Biochemist: The target is the acyl carrier protein from Cystobacterineae: MNRDALKKTVLDALSTVAPELAPSTLRPDEPLREQLDIDSFDFLQCIVEVDRVLGVSIPEEDYGRLATLDGFVDYLARRLAAPGTQSSLPTQESGR

The starting binder is a nanobody, numbered sequentially along its chain: EVQLVESGGGLVQAGGSLRLSCVASGITLSSHRVAWYRQPPGNERDWVATIKRRRTYYADSVKGRFTVSRDNAKNTLYLQMNSLEPEDTATYYCWDIRSRIWGQGTLVTVSS

Folding the sequences together gives this model.
């Protein structure tokens, strides 16, 4: 998935909590929460929507890396490129 | 239990005005972000306006004709609709962004 498609996915998720979002006015290197006047709960909803669309489960310790549009997109690009990021692999036990 | 109840819809001639109400229970509207949406017949829900802490936002199609206001004592959000046009015909919904709760909607029909 290319960077522009990831960016679109994040912007779509942000629109669910900020329907007034005009993407052309969003500065990609500045904090999303201040630019969109959303709280931490709204931001969590955005993370959940991204997981639903991309299958990327983001652990809470990584939330700080998602503060800007660029940071969010960069994070997703790294998660989707890293070995073993597939969310559909079952856990298997020996002898079963 | 969170509930939003819209009212004030009806039949109005083009050029007329209506005021819609959204009465909330189970939440305090002064601390919540609420949006008005509308669903024209046979179409998807469209965003109309959002009220946040101290700012109000409007879709371009309604800017200058619609005004959102809040009465905190009555826990009620209002949508004042002026200069109505037939394309404003829709079921109007209020939506609490945080709880993701919709109201049941109120039908506005604008006749030419």
């Amino acid at each position: 998935m290319n960077r522009d498609a990831l960016k679109k996915t994040v912007l779509d998720a942000l629109s669910t909590v900020a329907p007034e979002l005009a993407p052309s006015t969003l500065r990609p290197d500045e904090p999303l929460r201040e630019q969109l006047d959303i709280d931490s709960f709204d931001f969590l909803q955005c993370i959940v929507e991204v997981d639903r669309v991309l299958g990327v489960s983001i652990p809470e310790e990584d939330y700080g890396r998602l503060a800007t549009l660029d940071g969010f997109v960069d994070y997703l690009a790294r998660r989707l490129a890293a070995p073993g990021t597939q969310s559909s692999l079952p856990t298997q036990e020996s002898g079963r | 239990e969170v509930q939003l109840v819209e009212s004030g819809g009806g039949l109005v001639q083009a050029g007329g005005s209506l005021r819609l109400s959204c009465v909330a229970s189970g939440i305090t509207l002064s601390s919540h972000r609420v949006a008005w949406y509308r669903q024209p017949p046979g179409n998807e829900r469209d965003w109309v306006a959002t009220i946040k802490r101290r700012r109000t936002y409007y879709a371009d199609s309604v800017k200058g004709r619609f005004t959102v206001s809040r009465d905190n004592a009555k826990n009620t959000l209002y949508l004042q609709m002026n200069s109505l046009e037939p394309e404003d015909t829709a079921t109007y919904y209020c939506w609490d962004i945080r709880s993701r709760i919709w109201g049941q909607g109120t039908l506005v029909t604008v006749s030419s």

All the structures and binding effects we discuss come from computation, not from laboratory measurement.

The first design is K52P+R53K, in the binder's CDR2. K52 forms a salt bridge with the target's E20, hydrogen-bonds to its L36 backbone and rests against its D37, which R53 only grazes. Should the pair go into affinity maturation?

Structural biologist: No; it is predicted to undermine binding, and no reliable pose emerges. Proline removes a positive charge and stiffens the loop, but the mutations came together, so neither can be singled out. We keep the starting design.

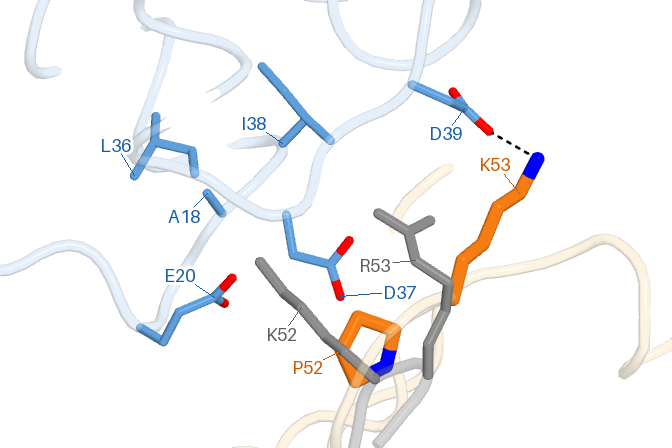
K52P+R53K near target E20, L36 and D37, with old side chains gray, new ones orange and target residues blue. Only one of the repeated predictions is pictured each time, with dashes for its possible hydrogen bonds; the description keeps to bonds found in a majority of the models.

Biochemist: Y57W changes a CDR2 tyrosine that lies against target E20. Pick the word for its predicted binding: stronger or weaker?

Structural biologist: Stronger, and it becomes the current lead. Tryptophan still covers E20, perhaps with its broader ring fitting the glutamate's carbon stem better. The binder's R33 gains contact with target A18 and hydrogen bonds to the L36 and D37 backbone, while giving up its salt bridge to D42. Binder K52 loses its links to E20 and L36.

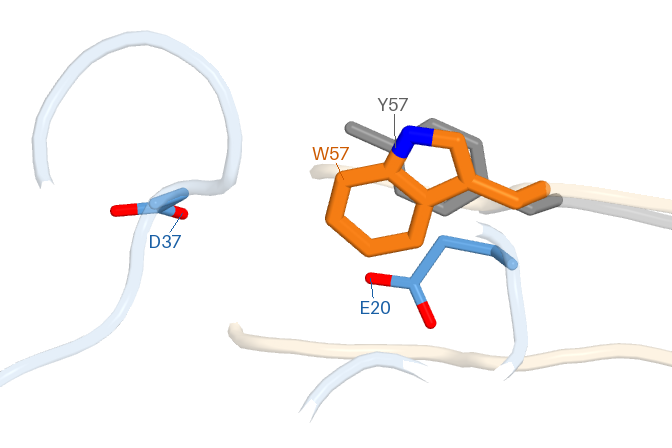
Y57W with target E20 and D37.

Biochemist: In CDR3, I97 sits against target V17 and P19. Is I97V deleterious to binding?

Structural biologist: No; it is predicted to be advantageous and joins the current lead. Valine keeps the same partners. A shorter branched side chain may settle more easily on this hydrophobic patch, though the contacts alone don't explain the gain.

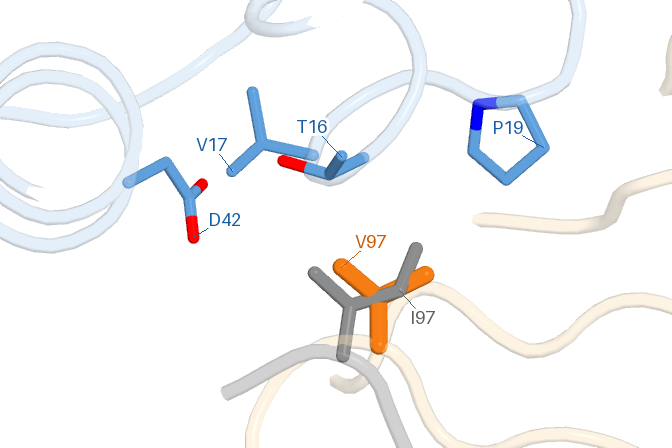
I97V with target T16, V17, P19 and D42.

Biochemist: R53, in CDR2, has no persistent contact with the target in the current lead. With R53G, is binding tightened or loosened?

Structural biologist: Greatly loosened, by the look of the prediction, with no dependable pose. Direct contacts don't account for that. Glycine may make the loop too flexible, or the charge may help attract this acidic surface.

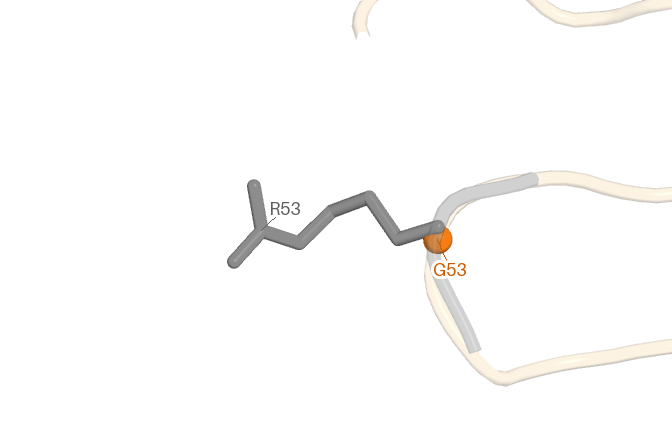
R53G, laid onto the earlier design's pose, with no target residue close enough to draw.

Biochemist: R98 in CDR3 forms salt bridges with target D39 and D42 and leans on F41. Should R98Q go into affinity maturation?

Structural biologist: No; modelled binding suffers. Glutamine makes no lasting contact with the target. Being shorter and neutral, it presumably cannot replace an arginine that pairs with the aspartates while lying along the aromatic ring.

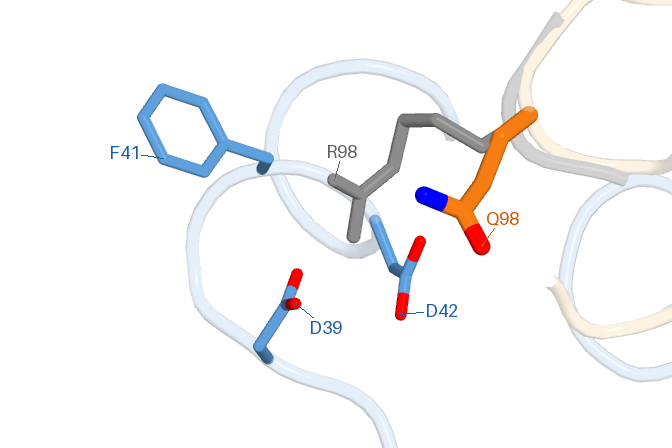
R98Q with target D39, F41 and D42.

Biochemist: R55 in CDR2 forms a salt bridge with target D37. Is R55G expected to bind more strongly or more weakly?

Structural biologist: Much more weakly, and the binder can't be placed with confidence. Losing the charge pair and adding backbone flexibility could both contribute.

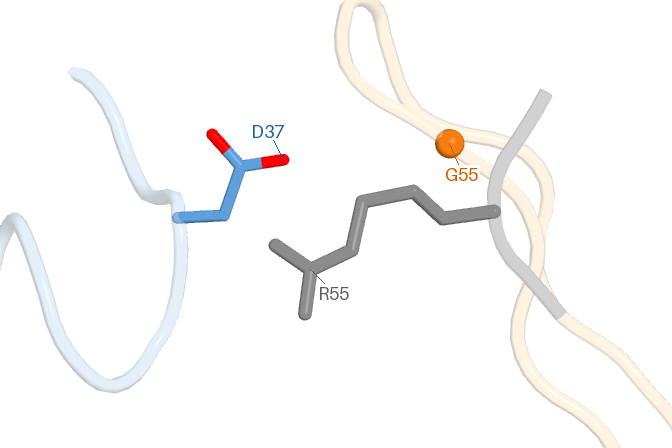
R55G with target D37.

Biochemist: R33N+A35G alters CDR1. R33 hydrogen-bonds to the backbone of target V17, L36 and D37, contacts A18 and E20, and forms a salt bridge with E20. The binder's A35 just brushes target P19. Is the pair deleterious?

Structural biologist: Yes, severely so in the prediction, which finds no convincing pose. Asparagine seems too short to span the arginine's partners, although this design can't separate that from the glycine's effect.

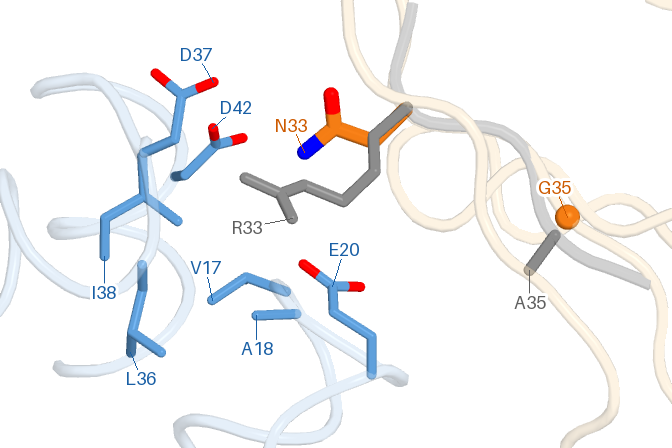
R33N+A35G, laid onto the earlier design's pose, near target V17, E20, L36 and D37.

Biochemist: Take R33L alone, replacing that same network with a hydrophobic side chain. Is binding tightened or loosened?

Structural biologist: Sharply loosened, going by the model, again without a settled pose. Leucine offers neither charge nor side-chain hydrogen bonds, so the target's backbone oxygens and E20 would probably lose their partner.

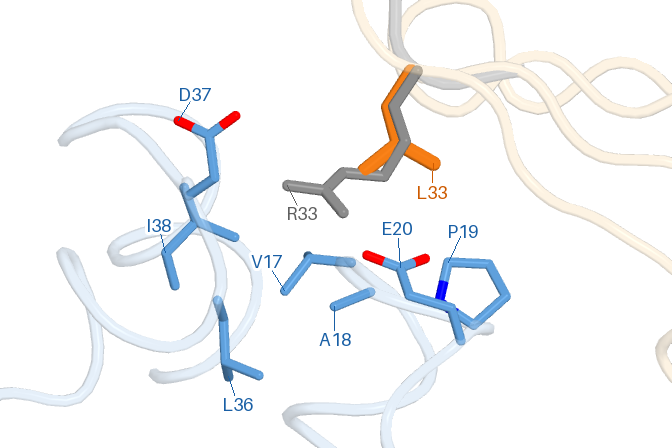
R33L, laid onto the earlier design's pose, near target V17, E20, L36 and D37.

Biochemist: In W57K+R100V, the tryptophan being replaced covers target E20, and the CDR3 arginine skims target T16 and Q45. Should these go into affinity maturation?

Structural biologist: No; they are predicted to undermine binding badly, and the pose is uncertain. Lysine beside a glutamate sounds attractive, but it sacrifices the ring's flat surface. R100V may also contribute.

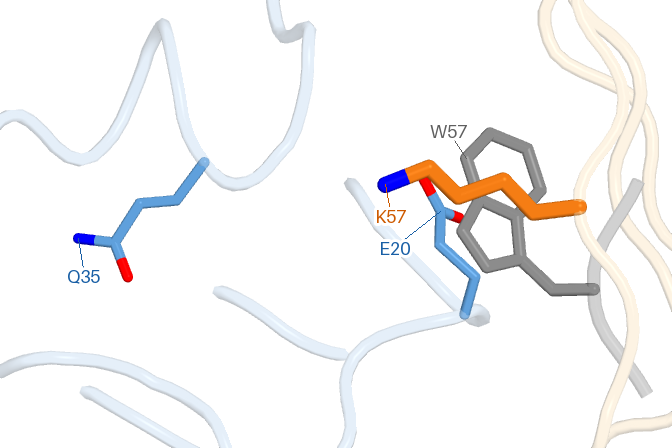
W57K, from W57K+R100V, with target E20 and Q35.

Biochemist: R33M puts a long, flexible side chain where arginine meets target E20 and the nearby backbone. Stronger or weaker?

Structural biologist: Far weaker, as computed, with no trustworthy pose. Methionine mimics the arginine's stem but not its charged, hydrogen-bonding tip, which suggests that length alone is insufficient.

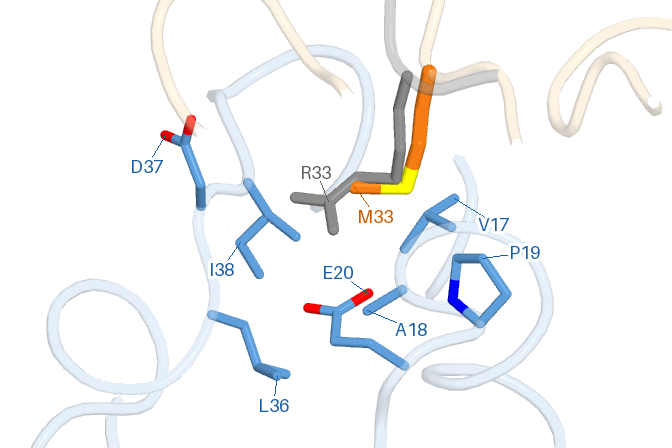
R33M near target V17, E20, L36 and D37.

Biochemist: A35V enlarges the CDR1 alanine that is only just in reach of target P19. Is it deleterious?

Structural biologist: Yes, the prediction says it is. Valine does press against P19, but binder V97 loses that proline, R55 loses its salt bridge to target D37, and R98 loses its bridge to target D42. The added bulk may nudge the target out of position.

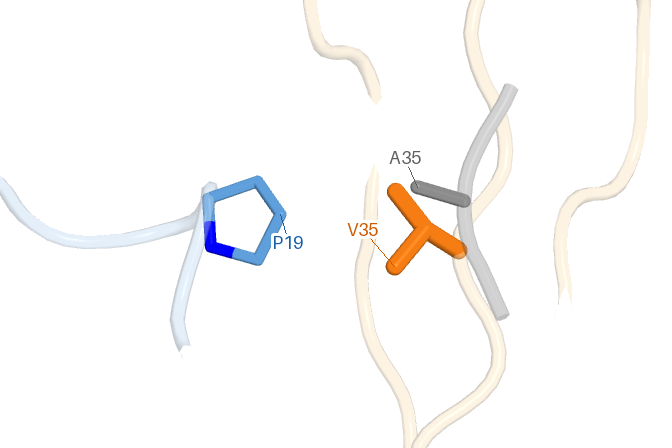
A35V with target P19.

Biochemist: Next is S31L+W95M. S31 in CDR1 has no regular target contact, and W95 at the base of CDR3 grazes target P19. Tightened or loosened?

Structural biologist: Tightened, by the look of the model, and this becomes the current lead. Neither new residue holds a contact with the target, so the cause is unclear. Less bulk near P19 or a change in loop shape might help, but neither mutation can take the credit alone.

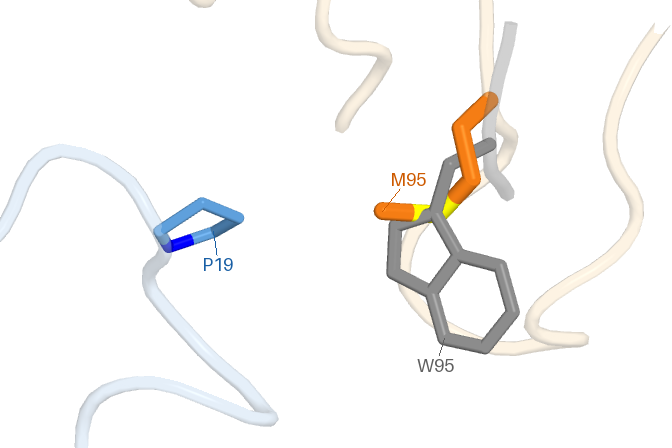
W95M, from S31L+W95M, with target P19.

Biochemist: W57Y restores the original tyrosine where tryptophan lies on target E20. Should it go into affinity maturation?

Structural biologist: No; it is expected to weaken binding. Tyrosine still meets E20, so the contacts don't show why, but the preference for tryptophan agrees with the earlier comparison.

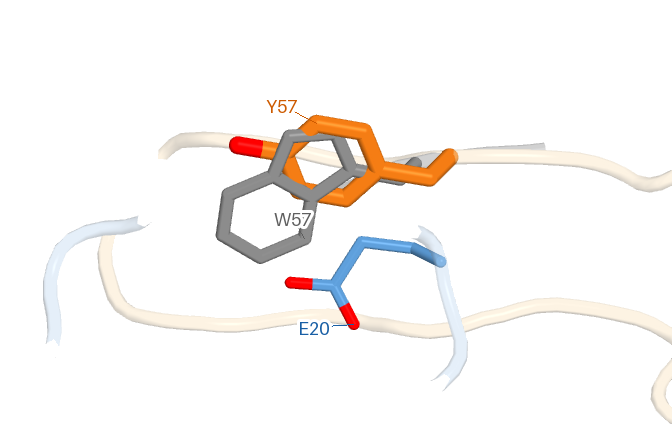
W57Y with target E20.

Biochemist: R33K keeps the positive charge. The arginine pairs with target E20, touches A18 and bonds to the V17, L36 and D37 backbone. Stronger or weaker?

Structural biologist: Much weaker in the prediction. Lysine retains E20 and the V17 and D37 bonds but loses L36 and A18. Binder T50 also loses its hydrogen bond to E20, and new contacts from K52 to target D42 and W57 to target D37 don't compensate. The site appears to need arginine's broad guanidinium group, which donates hydrogen bonds in several directions.

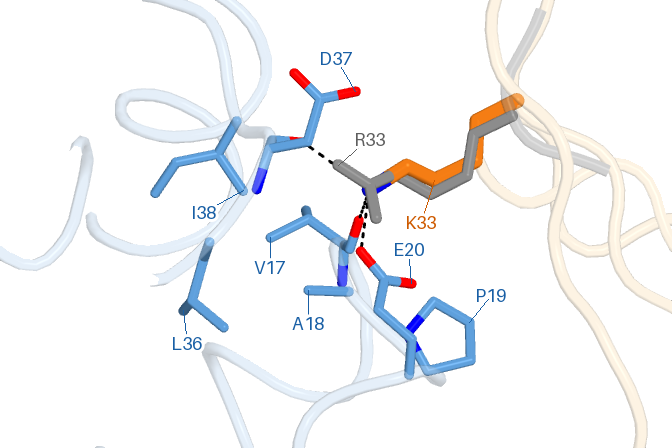
R33K near target V17, E20, L36 and D37.

Biochemist: R54E reverses a charge in CDR2, at a position with no sustained target contact. Is it deleterious?

Structural biologist: No, it is predicted to be neutral, and the current lead stays. Glutamate makes no steady contact either, and is probably too far from the target's acids for repulsion to matter much.

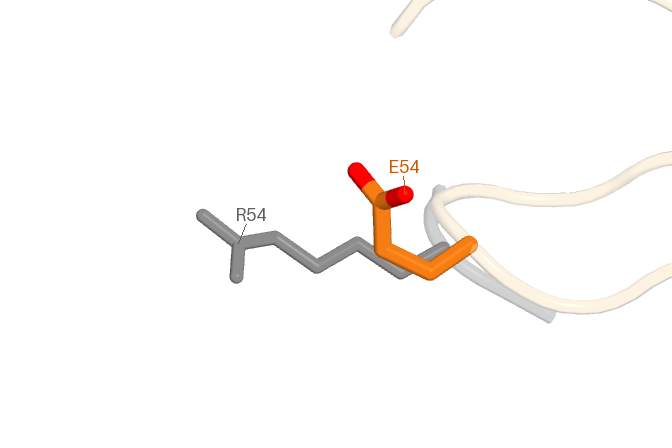
R54E, with no target residue close enough to draw.

Biochemist: W57K+M95W replaces the ring on target E20 and the methionine that has no stable target contact. Tightened or loosened?

Structural biologist: Greatly loosened, according to the model. Lysine lies against E20 without forming a salt bridge, while W95 brushes target P19 and binder A35 now rests on it. Both designs containing K57 fare very poorly, which suggests a ring is preferred, but each carries another mutation.

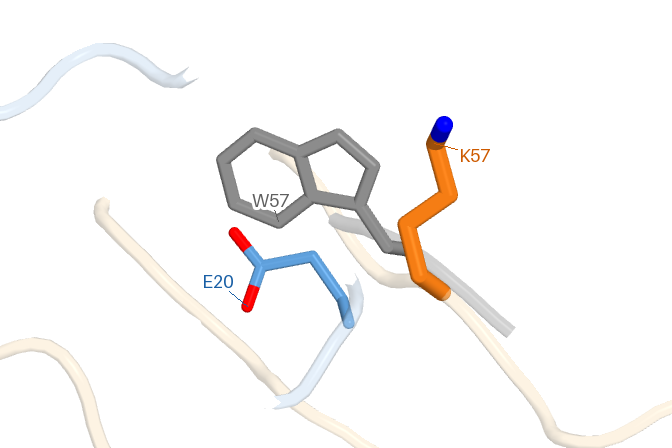
W57K, from W57K+M95W, with target E20.

Biochemist: Consider K52R+R98T. K52 now sits against target D37, with a salt bridge and a backbone hydrogen bond. R98 engages target D39, D42 and F41. Should the pair go into affinity maturation?

Structural biologist: No; computed binding falls. R52 keeps the D37 contacts and adds a salt bridge to D39, and binder R55 reaches the target's E34 backbone, but T98 holds on to nothing. Given R98Q, losing that arginine is the likelier cause.

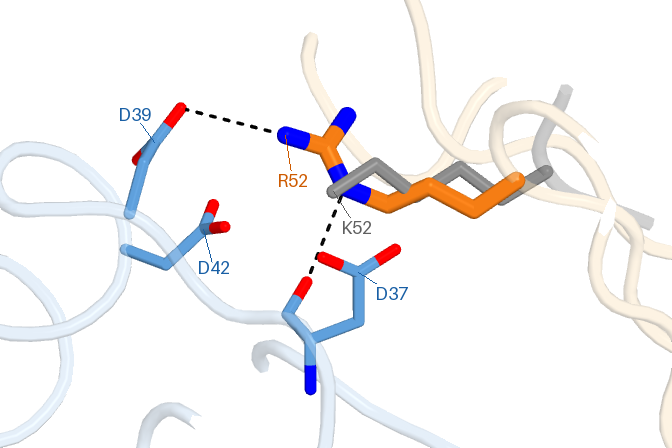
K52R, from K52R+R98T, with target D37, D39 and D42.

Biochemist: S30E+S99T changes serines in CDR1 and CDR3, neither in steady touch with the target. Stronger or weaker?

Structural biologist: Neither; predicted binding is about equal, so the pair isn't carried forward. The replacements also make no lasting contact, which probably explains the tolerance.

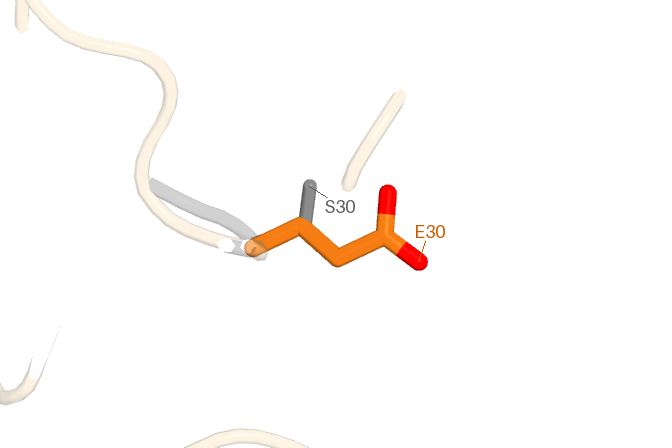
S30E, from S30E+S99T, with no target residue close enough to draw.

Biochemist: R54E+W57F combines the charge reversal away from the target with a different ring in place of the tryptophan on target E20. Is it deleterious?

Structural biologist: No; it is predicted to be advantageous and becomes the current lead. F57 lies on E20, while E54 still has no steady partner. Since R54E alone was neutral, phenylalanine probably supplies the gain. Tyrosine ranks below tryptophan, and phenylalanine apparently above it, so lacking a polar group may matter more than ring size.

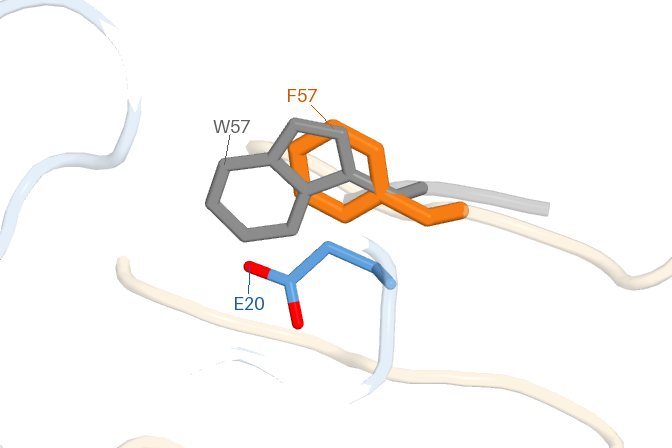
W57F, from R54E+W57F, with target E20.

Biochemist: Which design is best overall?

Structural biologist: That last one, S31L+R54E+Y57F+W95M+I97V relative to the start. It is predicted to bind far better than the starting nanobody, with a confidently modelled interface. Its sequence is: EVQLVESGGGLVQAGGSLRLSCVASGITLSLHRVAWYRQPPGNERDWVATIKRERTFYADSVKGRFTVSRDNAKNTLYLQMNSLEPEDTATYYCMDVRSRIWGQGTLVTVSS

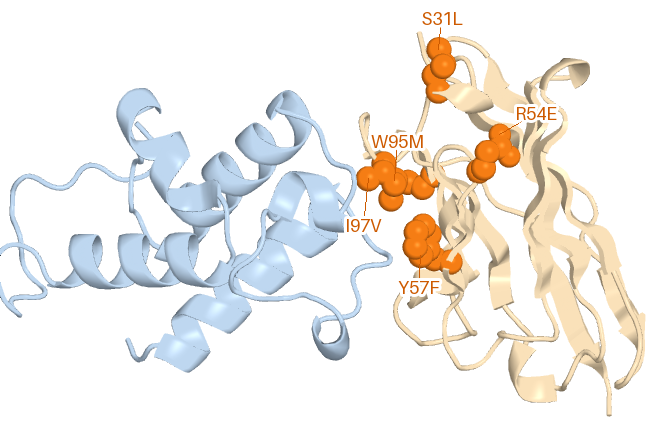
The final complex, with the target pale blue, the binder pale orange and side chains that differ from the start as orange spheres.

Biochemist: What does this target want from a binder?

Structural biologist: The predictions favor well-placed positive charges on its acidic surface. Arginine at binder position 33 is central, pairing with target E20 and bonding to the V17, L36 and D37 backbone. Binder R98 serves target D39, D42 and F41. In CDR2, K52 and R53 pair with target D37 in the final model, and R55 is also worth keeping.

Alongside those charges, they favor snug nonpolar contact: binder V97 on target V17 and P19, framework Y37 and W47 on P19, and an aromatic ring at 57, preferably phenylalanine, on E20, where binder T50 adds a hydrogen bond.

They argue against replacing R33, even with lysine, putting a short neutral residue at 98, introducing glycine at 53 or 55, enlarging A35 and, less certainly, placing lysine at 57. Binder positions 30, 54 and 99 look tolerant of the changes tried.